# Fitting a minibinder to an Actinomycetes ATP-binding protein

The binder covers a surface of helices and loops on an ATP-binding protein from Actinomycetes, where aromatic rings lie among charged and polar side chains. Every structure and binding outcome here comes from prediction, with nothing measured.

Target sequence: MTDNAFVVVSGLPASGKSTLGRHLAAALGWSVIDKDAILESLYDSLGVGDHAWRYRLSRASDDILFTLAGHAKHAVLDNWWHHDTAPDRLHQLNARIIEVHCDCDPALVAERFQTRTRHPGHLDQDLTREEIAERVATWMTSPGPLRLGGPLLTIDTSQPVDITALAKEIDALLLG

Starting binder, 74 residues: MKDIDFDLDDFDFSDFDFESEGFFDELVEKALKLLENGTSPSEVSDYFVSDYDFDDFDFAFDIYVFARRRYLRR

Here is the predicted structure of the unmutated complex.
């Protein structure tokens, strides 16, 4: 059994991933490595730019996430993972991986996305309501959880989540 | 896909310089050509979003949005 372990949090944007990941990390006594936090720090340090600039910083934030994970013994990893590329990179960590997948009602995801405020570097503040609805609809073609070959816990984030129970379940999976 | 077939091979992303400052605009112009040649808005959107051609789904969607905005203003 390796000593290194990660919880990989997956799910749609605005599905409650980041909130669940932070609370779960606190309950486990682990750090969270959050792609959007890294990316927003890059916006703050290097400036907000155009769409090409945003894309370059977004790619950099993914590389930084994996670099930090490679130095960590335990962490909760929060990203909107690309199904074609993320599994290979996650497996290269050579660690125990438990996937926690946020399953959230699409209507609630759409409502949350339309009403939230994000860092201006994301360049999504000028989208019309119709464009936002279309963006959320395209997210519904996502193939769901990554299915990384280890345990997969699907959590209904349309409802309050019992973080203590979830952390206990994860601790039990890691001892087995 | 549709009866007016503009060759989607024009979107071979191996030819794009992703580090150039103009590459987003180049992608927007390619998407606009598809719209102008009769590809439906949903088919253009599906290509950039559904193919997972970029590690950033929002970036792929924004290509379509900017092309659609230009197309509708013609």
């Amino acid at each position: 059994m390796t000593d290194n372990a990660f919880v990989v949090v997956s799910g749609l944007p605005a599905s409650g991933k980041s909130t669940l990941g932070r609370h779960l990390a606190a309950a486990l006594g682990w750090s969270v490595i959050d792609k959007d936090a890294i990316l927003e720090s890059l916006y703050d340090s290097l400036g907000v730019g155009d769409h090409a600039w945003r894309y370059r910083l977004s790619r950099a934030s993914d590389d930084i996430l994996f670099t930090l994970a490679g130095h960590a013994k335990h962490a909760v990893l929060d990203n909107w993972w690309h199904h074609d590329t993320a599994p290979d990179r996650l497996h290269q960590l050579n660690a125990r991986i438990i996937e926690v997948h946020c399953d959230c009602d699409p209507a609630l995801v759409a409502e949350r996305f339309q009403t939230r405020t994000r860092h201006p570097g994301h360049l999504d503040q000028d989208l019309t309501r119709e464009e936002i609805a279309e963006r959320v609809a395209t997210w519904m073609t996502s193939p769901g959880p990554l299915r990384l070959g280890g345990p997969l816990l699907t959590i209904d984030t349309s409802q309050p989540v019992d973080i203590t129970a979830l952390a206990k379940e994860i601790d039990a999976l890691l001892l087995g | 896909m549709k009866d007016i077939d503009f060759d989607l091979d024009d979107f071979d992303f191996s030819d794009f310089d992703f580090e150039s400052e103009g590459f987003f605009d180049e992608l927007v112009e390619k998407a606009l050509k598809l719209l102008e040649n009769g590809t439906s808005p949903s088919e253009v959107s599906d290509y950039f979003v559904s193919d997972y051609d970029f590690d950033d789904f929002d970036f792929a969607f924004d290509i379509y949005v900017f092309a659609r905005r230009r197309y509708l203003r013609r």

Each candidate is made from the best design so far and compared with it. Mutations carry forward only where stated.

## The edge at target Glu134 and Thr138

What does p.Tyr64Phe do in the binder's third helix?

Result: Predicted binding is about unchanged. Without its hydroxyl, the ring loses a hydrogen bond to target Glu134 and only grazes that residue, suggesting that this contact adds little.

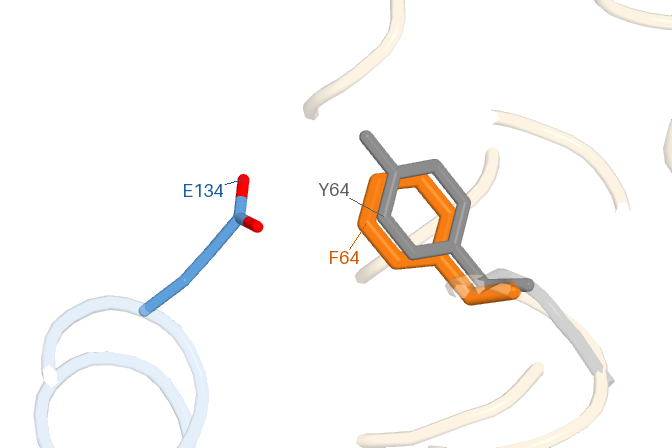
p.Tyr64Phe beside target Glu134, with the old side chain gray, the new one orange and the target blue. Throughout, dashed lines are the polar contacts of just the one model drawn; some don't hold up in repeat predictions, and the text doesn't count them.

How does p.Ser45Lys, in the second helix, fare?

Result: It is predicted to strengthen binding greatly and carries forward. Serine scarcely reaches target Thr138, whereas lysine rests against it and forms a hydrogen bond, so the extra length probably helps. Binder Asp58 also gains a hydrogen bond to target Trp139.

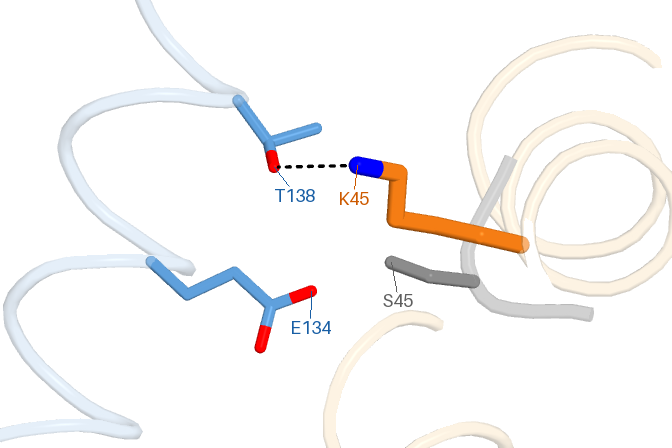
p.Ser45Lys with target Glu134 and Thr138.

## Where the binder's loop enters its third helix

What follows from p.Asp56Met in the loop?

Result: The candidate comes out far behind in the prediction. Methionine still lies against target Tyr55 but cannot reproduce aspartate's salt bridge to target Arg54 or hydrogen bond to Ser58. This site appears to need a polar partner.

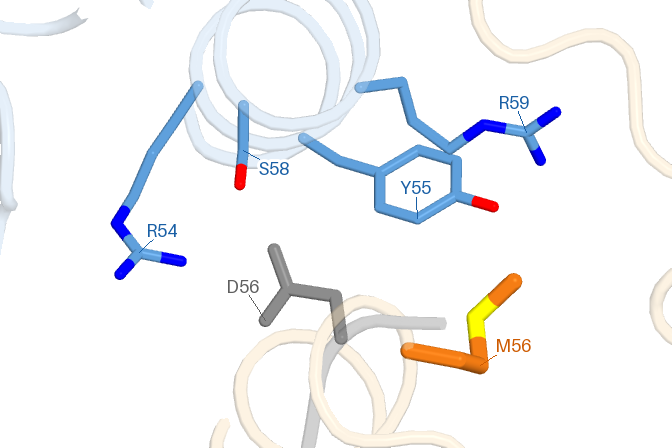
p.Asp56Met with target Arg54, Tyr55, Ser58 and Arg59.

What about p.Glu19Asn/p.Lys45Arg/p.Phe57Tyr, spanning an earlier loop and the second and third helices?

Result: The prediction is roughly level. Binder Arg45 trades a hydrogen bond to target Thr138 for a salt bridge to Glu134. Binder Tyr57 stays on target Trp80 but leaves Thr138 and Trp139 for His82 and His83, while binder position 19 remains peripheral. Gains and losses may cancel.

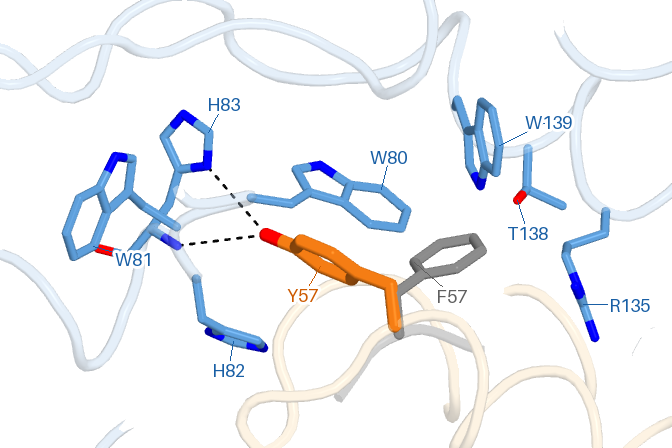
p.Phe57Tyr among target residues including Trp80, His82, His83 and Trp139.

How does p.Asp58Asn, early in the third helix, compare?

Result: It is expected to bind about equally well. The neutral amide gives up salt bridges to target Arg118 and Arg135, yet still lies against Arg135 and hydrogen-bonds to Trp139. Shape and hydrogen bonding may matter more here than charge.

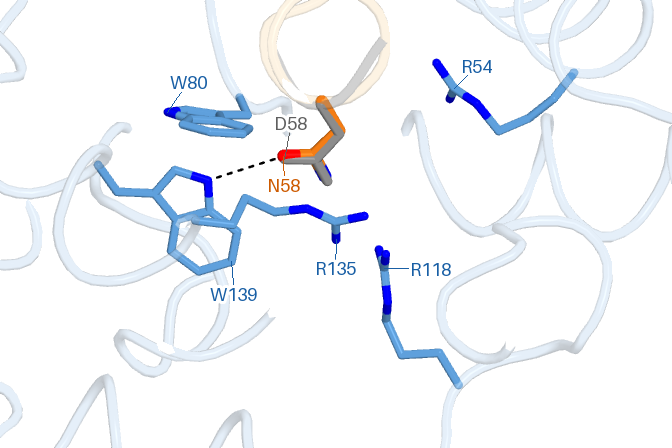
p.Asp58Asn near target Arg118, Arg135 and Trp139.

What does p.Phe61Gln do one turn further along?

Result: It is predicted to weaken binding sharply. Phenylalanine spreads across target Glu134, Arg135 and Thr138. Glutamine packs only against Arg135, and its new hydrogen bond to Thr138 apparently cannot replace the broad nonpolar ring.

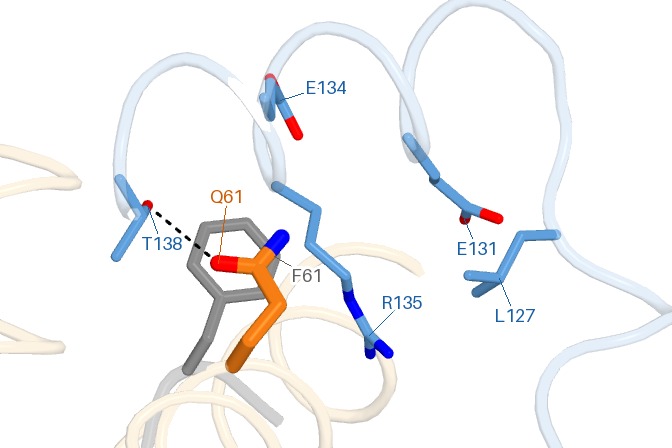
p.Phe61Gln facing target Glu134, Arg135 and Thr138.

## Around target His51, Tyr55 and Trp80

What happens with p.Phe24Leu in the first helix?

Result: A much weaker binder is expected. Phenylalanine rests against target His51, and with leucine the binder cannot be placed reliably. Contact between the rings may matter, but no dependable structure shows why.

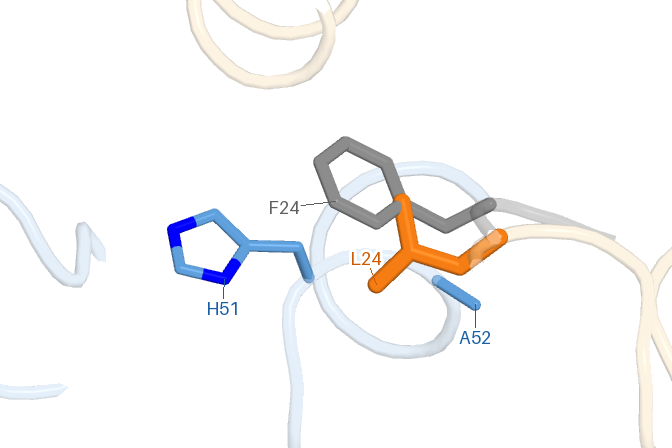
p.Phe24Leu with target His51 and Ala52.

How does p.Phe57Trp fare at the start of the third helix?

Result: It comes out behind in the prediction. The larger ring keeps target Trp80 but exchanges Thr138 and Trp139 for His82, and binder Lys45 loses its hold on target Thr138. The added bulk may disturb the neighboring fit.

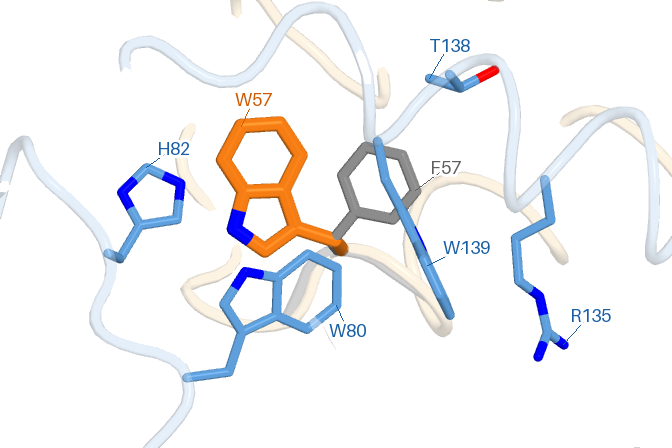
p.Phe57Trp near target Trp80, His82, Thr138 and Trp139.

What is the effect of p.Asp62Gly within that helix?

Result: Binding is predicted to weaken greatly. Aspartate hydrogen-bonds to target His51, touches Leu127 and forms a salt bridge with Arg135. Glycine makes no lasting contact, and the binder shifts. Losing the side chain probably removes an anchor, and glycine may also loosen the helix.

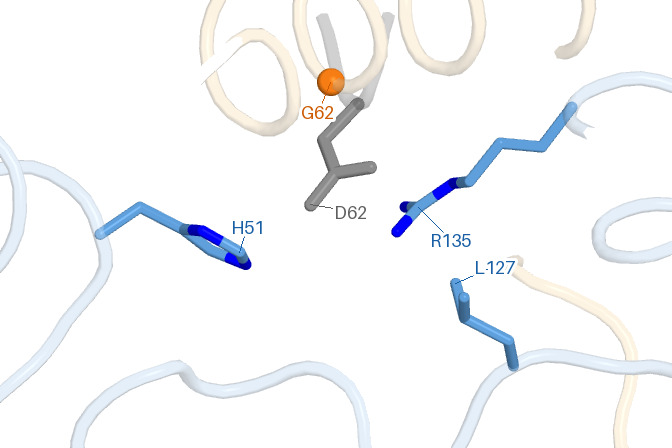
p.Asp62Gly with target His51, Leu127 and Arg135.

What comes of p.Phe18Leu/p.Phe23Tyr/p.Tyr52Phe, in the loops and first helix?

Result: This candidate is expected to be a weaker binder. Binder position 18 lets go of target Tyr55, position 23 of target Ala52 and Tyr55, and position 52 of target His82. Lost aromatic packing is a plausible cause, though no single mutation can be blamed.

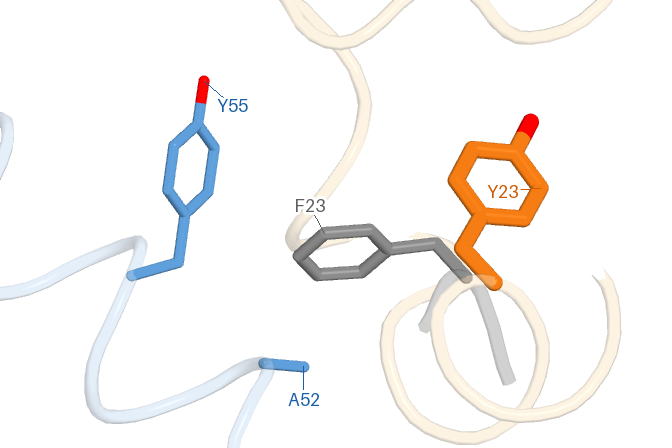
p.Phe23Tyr with target Ala52 and Tyr55.

How does p.Asp62Ser compare in the third helix?

Result: It falls far behind in the prediction. Serine only brushes target His51 and Leu123, losing aspartate's bonds to target His51 and Arg135. Polarity alone seems insufficient when the side chain is this short.

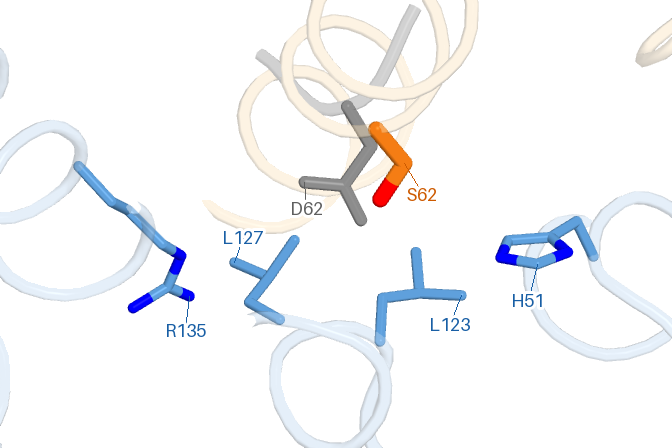
p.Asp62Ser with target His51, Leu123, Leu127 and Arg135.

What about p.Phe13Leu/p.Phe24Gln/p.Phe61Ile, across a loop and the first and third helices?

Result: Together they are predicted to weaken binding severely. The original rings cover target Tyr55, His51 and the patch around Arg135, respectively, and no trustworthy arrangement emerges without them. This agrees with the single mutations at binder positions 24 and 61 but leaves position 13 unresolved.

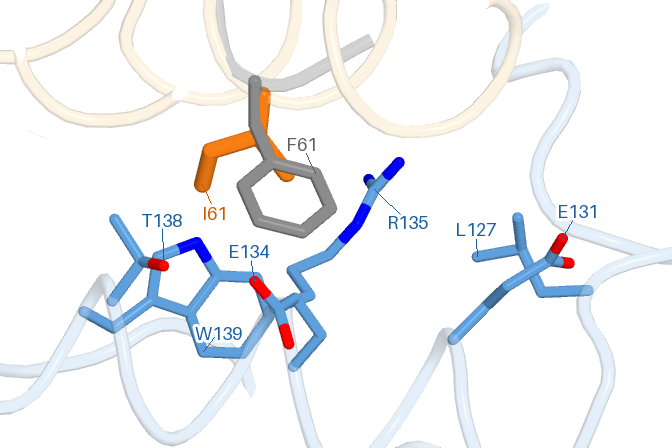
p.Phe61Ile near target Glu134, Arg135 and Thr138.

What does p.Phe57Glu do at the third helix's start?

Result: A weaker binder is expected. Phenylalanine nestles against target Trp80, Thr138 and Trp139, while glutamate hardly meets the tryptophans. A charged group probably suits this aromatic patch poorly.

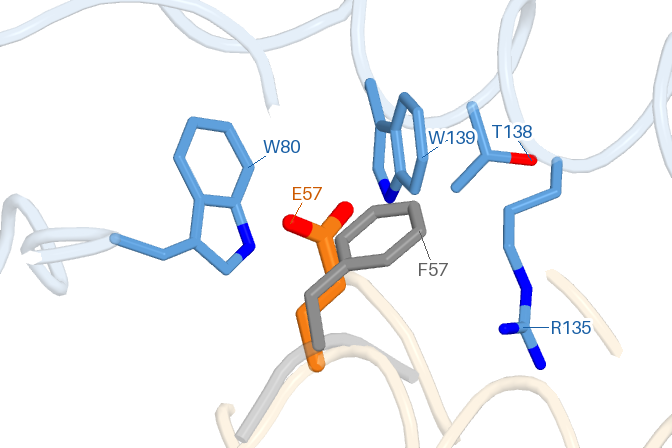
p.Phe57Glu with target Trp80, Arg135, Thr138 and Trp139.

How does p.Lys45Arg/p.Asp58Asn/p.Asp62Leu fare in the second and third helices?

Result: It comes out far behind in the prediction. The old side chains bond to target residues including His51, Arg135 and Thr138, and the candidate has no reliable placement. Leucine, whose side chain cannot hydrogen-bond, is the likeliest cause because the other mutations appear in level candidates, but it is not tested alone.

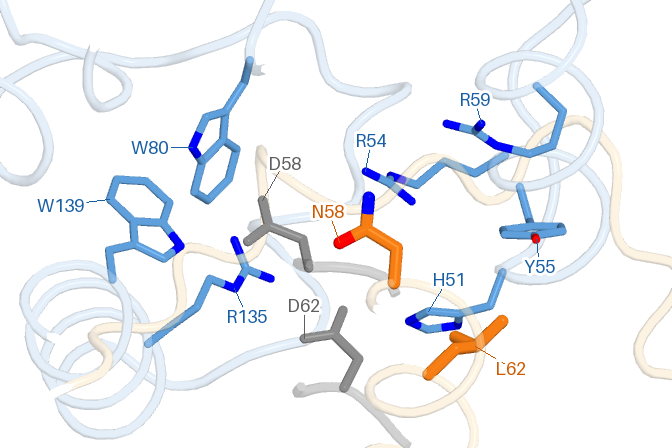
p.Asp58Asn/p.Asp62Leu laid onto the earlier design's pose, near target His51, Arg135 and Trp139.

## The rim and the center of the interface

What follows from p.Phe18Met/p.Arg68Asn/p.Arg69Val, in a loop and late in the third helix?

Result: Much weaker binding is predicted. Binder Met18 still touches target Tyr55, but the arginines' salt bridges to target Glu134 and Glu131 give way to a hydrogen bond and nonpolar contact, and the binder moves. Losing positive charge beside this acidic stretch may contribute, although the mutations are not separated.

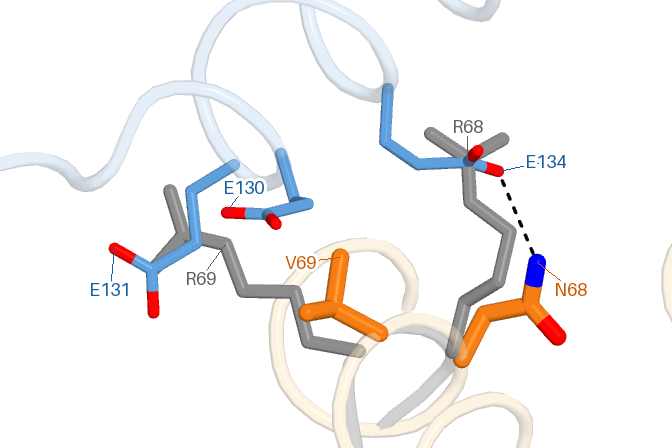
p.Arg68Asn/p.Arg69Val with target Glu130, Glu131 and Glu134, the old binder laid onto the new pose.

What follows from p.Asp51Ser/p.Tyr52Pro/p.Asp62His, in the third helix and the loop before it?

Result: The set is predicted to strengthen binding and carries forward. Binder Ser51 gains a backbone hydrogen bond to target His82, and binder Pro52 rests on target Asp84 instead of His82. Binder His62 still meets target His51 and Leu127, with a hydrogen bond replacing the salt bridge to Arg135. The gain may come from the loop, the histidine or both.

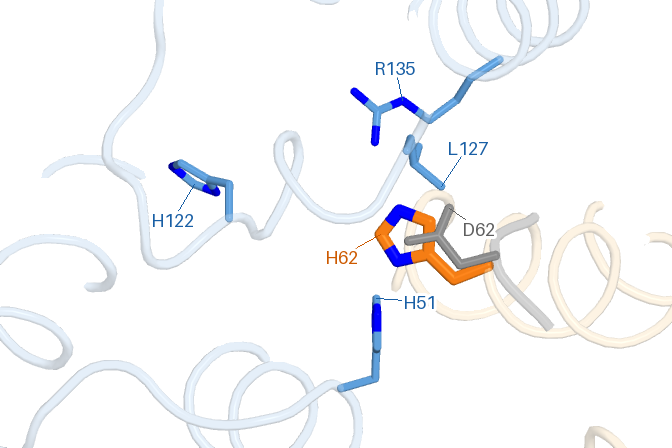
p.Asp62His with target His51, His122, Leu127 and Arg135.

What does p.Phe23Leu/p.Asp58Asn/p.Arg69Lys do in the first and third helices?

Result: The candidate is expected to be a far weaker binder. Beforehand, binder Phe23 covers target Ala52, Tyr55 and Arg56, and binder Arg69 bonds to target Glu131 and the Asp126 backbone. Afterward, the placement is too uncertain to read. Since p.Asp58Asn alone changes little in an earlier design, suspicion falls on the other mutations or the combination.

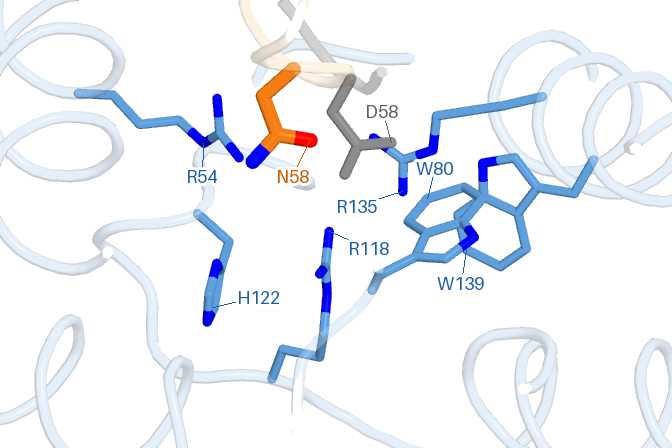
p.Asp58Asn laid onto the earlier design's pose, near target Arg118, Arg135 and Trp139.

## The whole interface

The best design overall carries p.Ser45Lys/p.Asp51Ser/p.Tyr52Pro/p.Asp62His. It comes out far ahead of the start in the prediction, with a confidently modelled interface.

Final binder: MKDIDFDLDDFDFSDFDFESEGFFDELVEKALKLLENGTSPSEVKDYFVSSPDFDDFDFAFHIYVFARRRYLRR

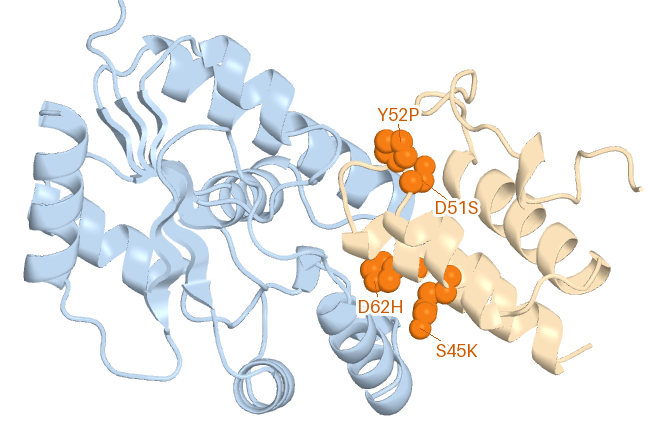
The final complex, with the target pale blue, the binder pale orange and side chains that differ from the start as orange spheres.

The predictions favor phenylalanine at binder position 24 against target His51, at 61 across target Glu134 and Arg135, and at 57 beside target Trp80 and Trp139. Around these rings they favor polar side chains that reach their partners: binder Lys45 for target Thr138, binder Asp56 for target Arg54 and Ser58, and aspartate or histidine at binder position 62 for target His51 and Arg135.

Support for binder Ser51, Pro52 and His62, and for keeping Phe23, Arg68 and Arg69, comes only from combined mutations. Binder positions 58 and 64 tolerate conservative changes. The predictions disfavor removing the rings at binder positions 24 and 61, methionine at 56, tryptophan or glutamate at 57, and very small residues at 62.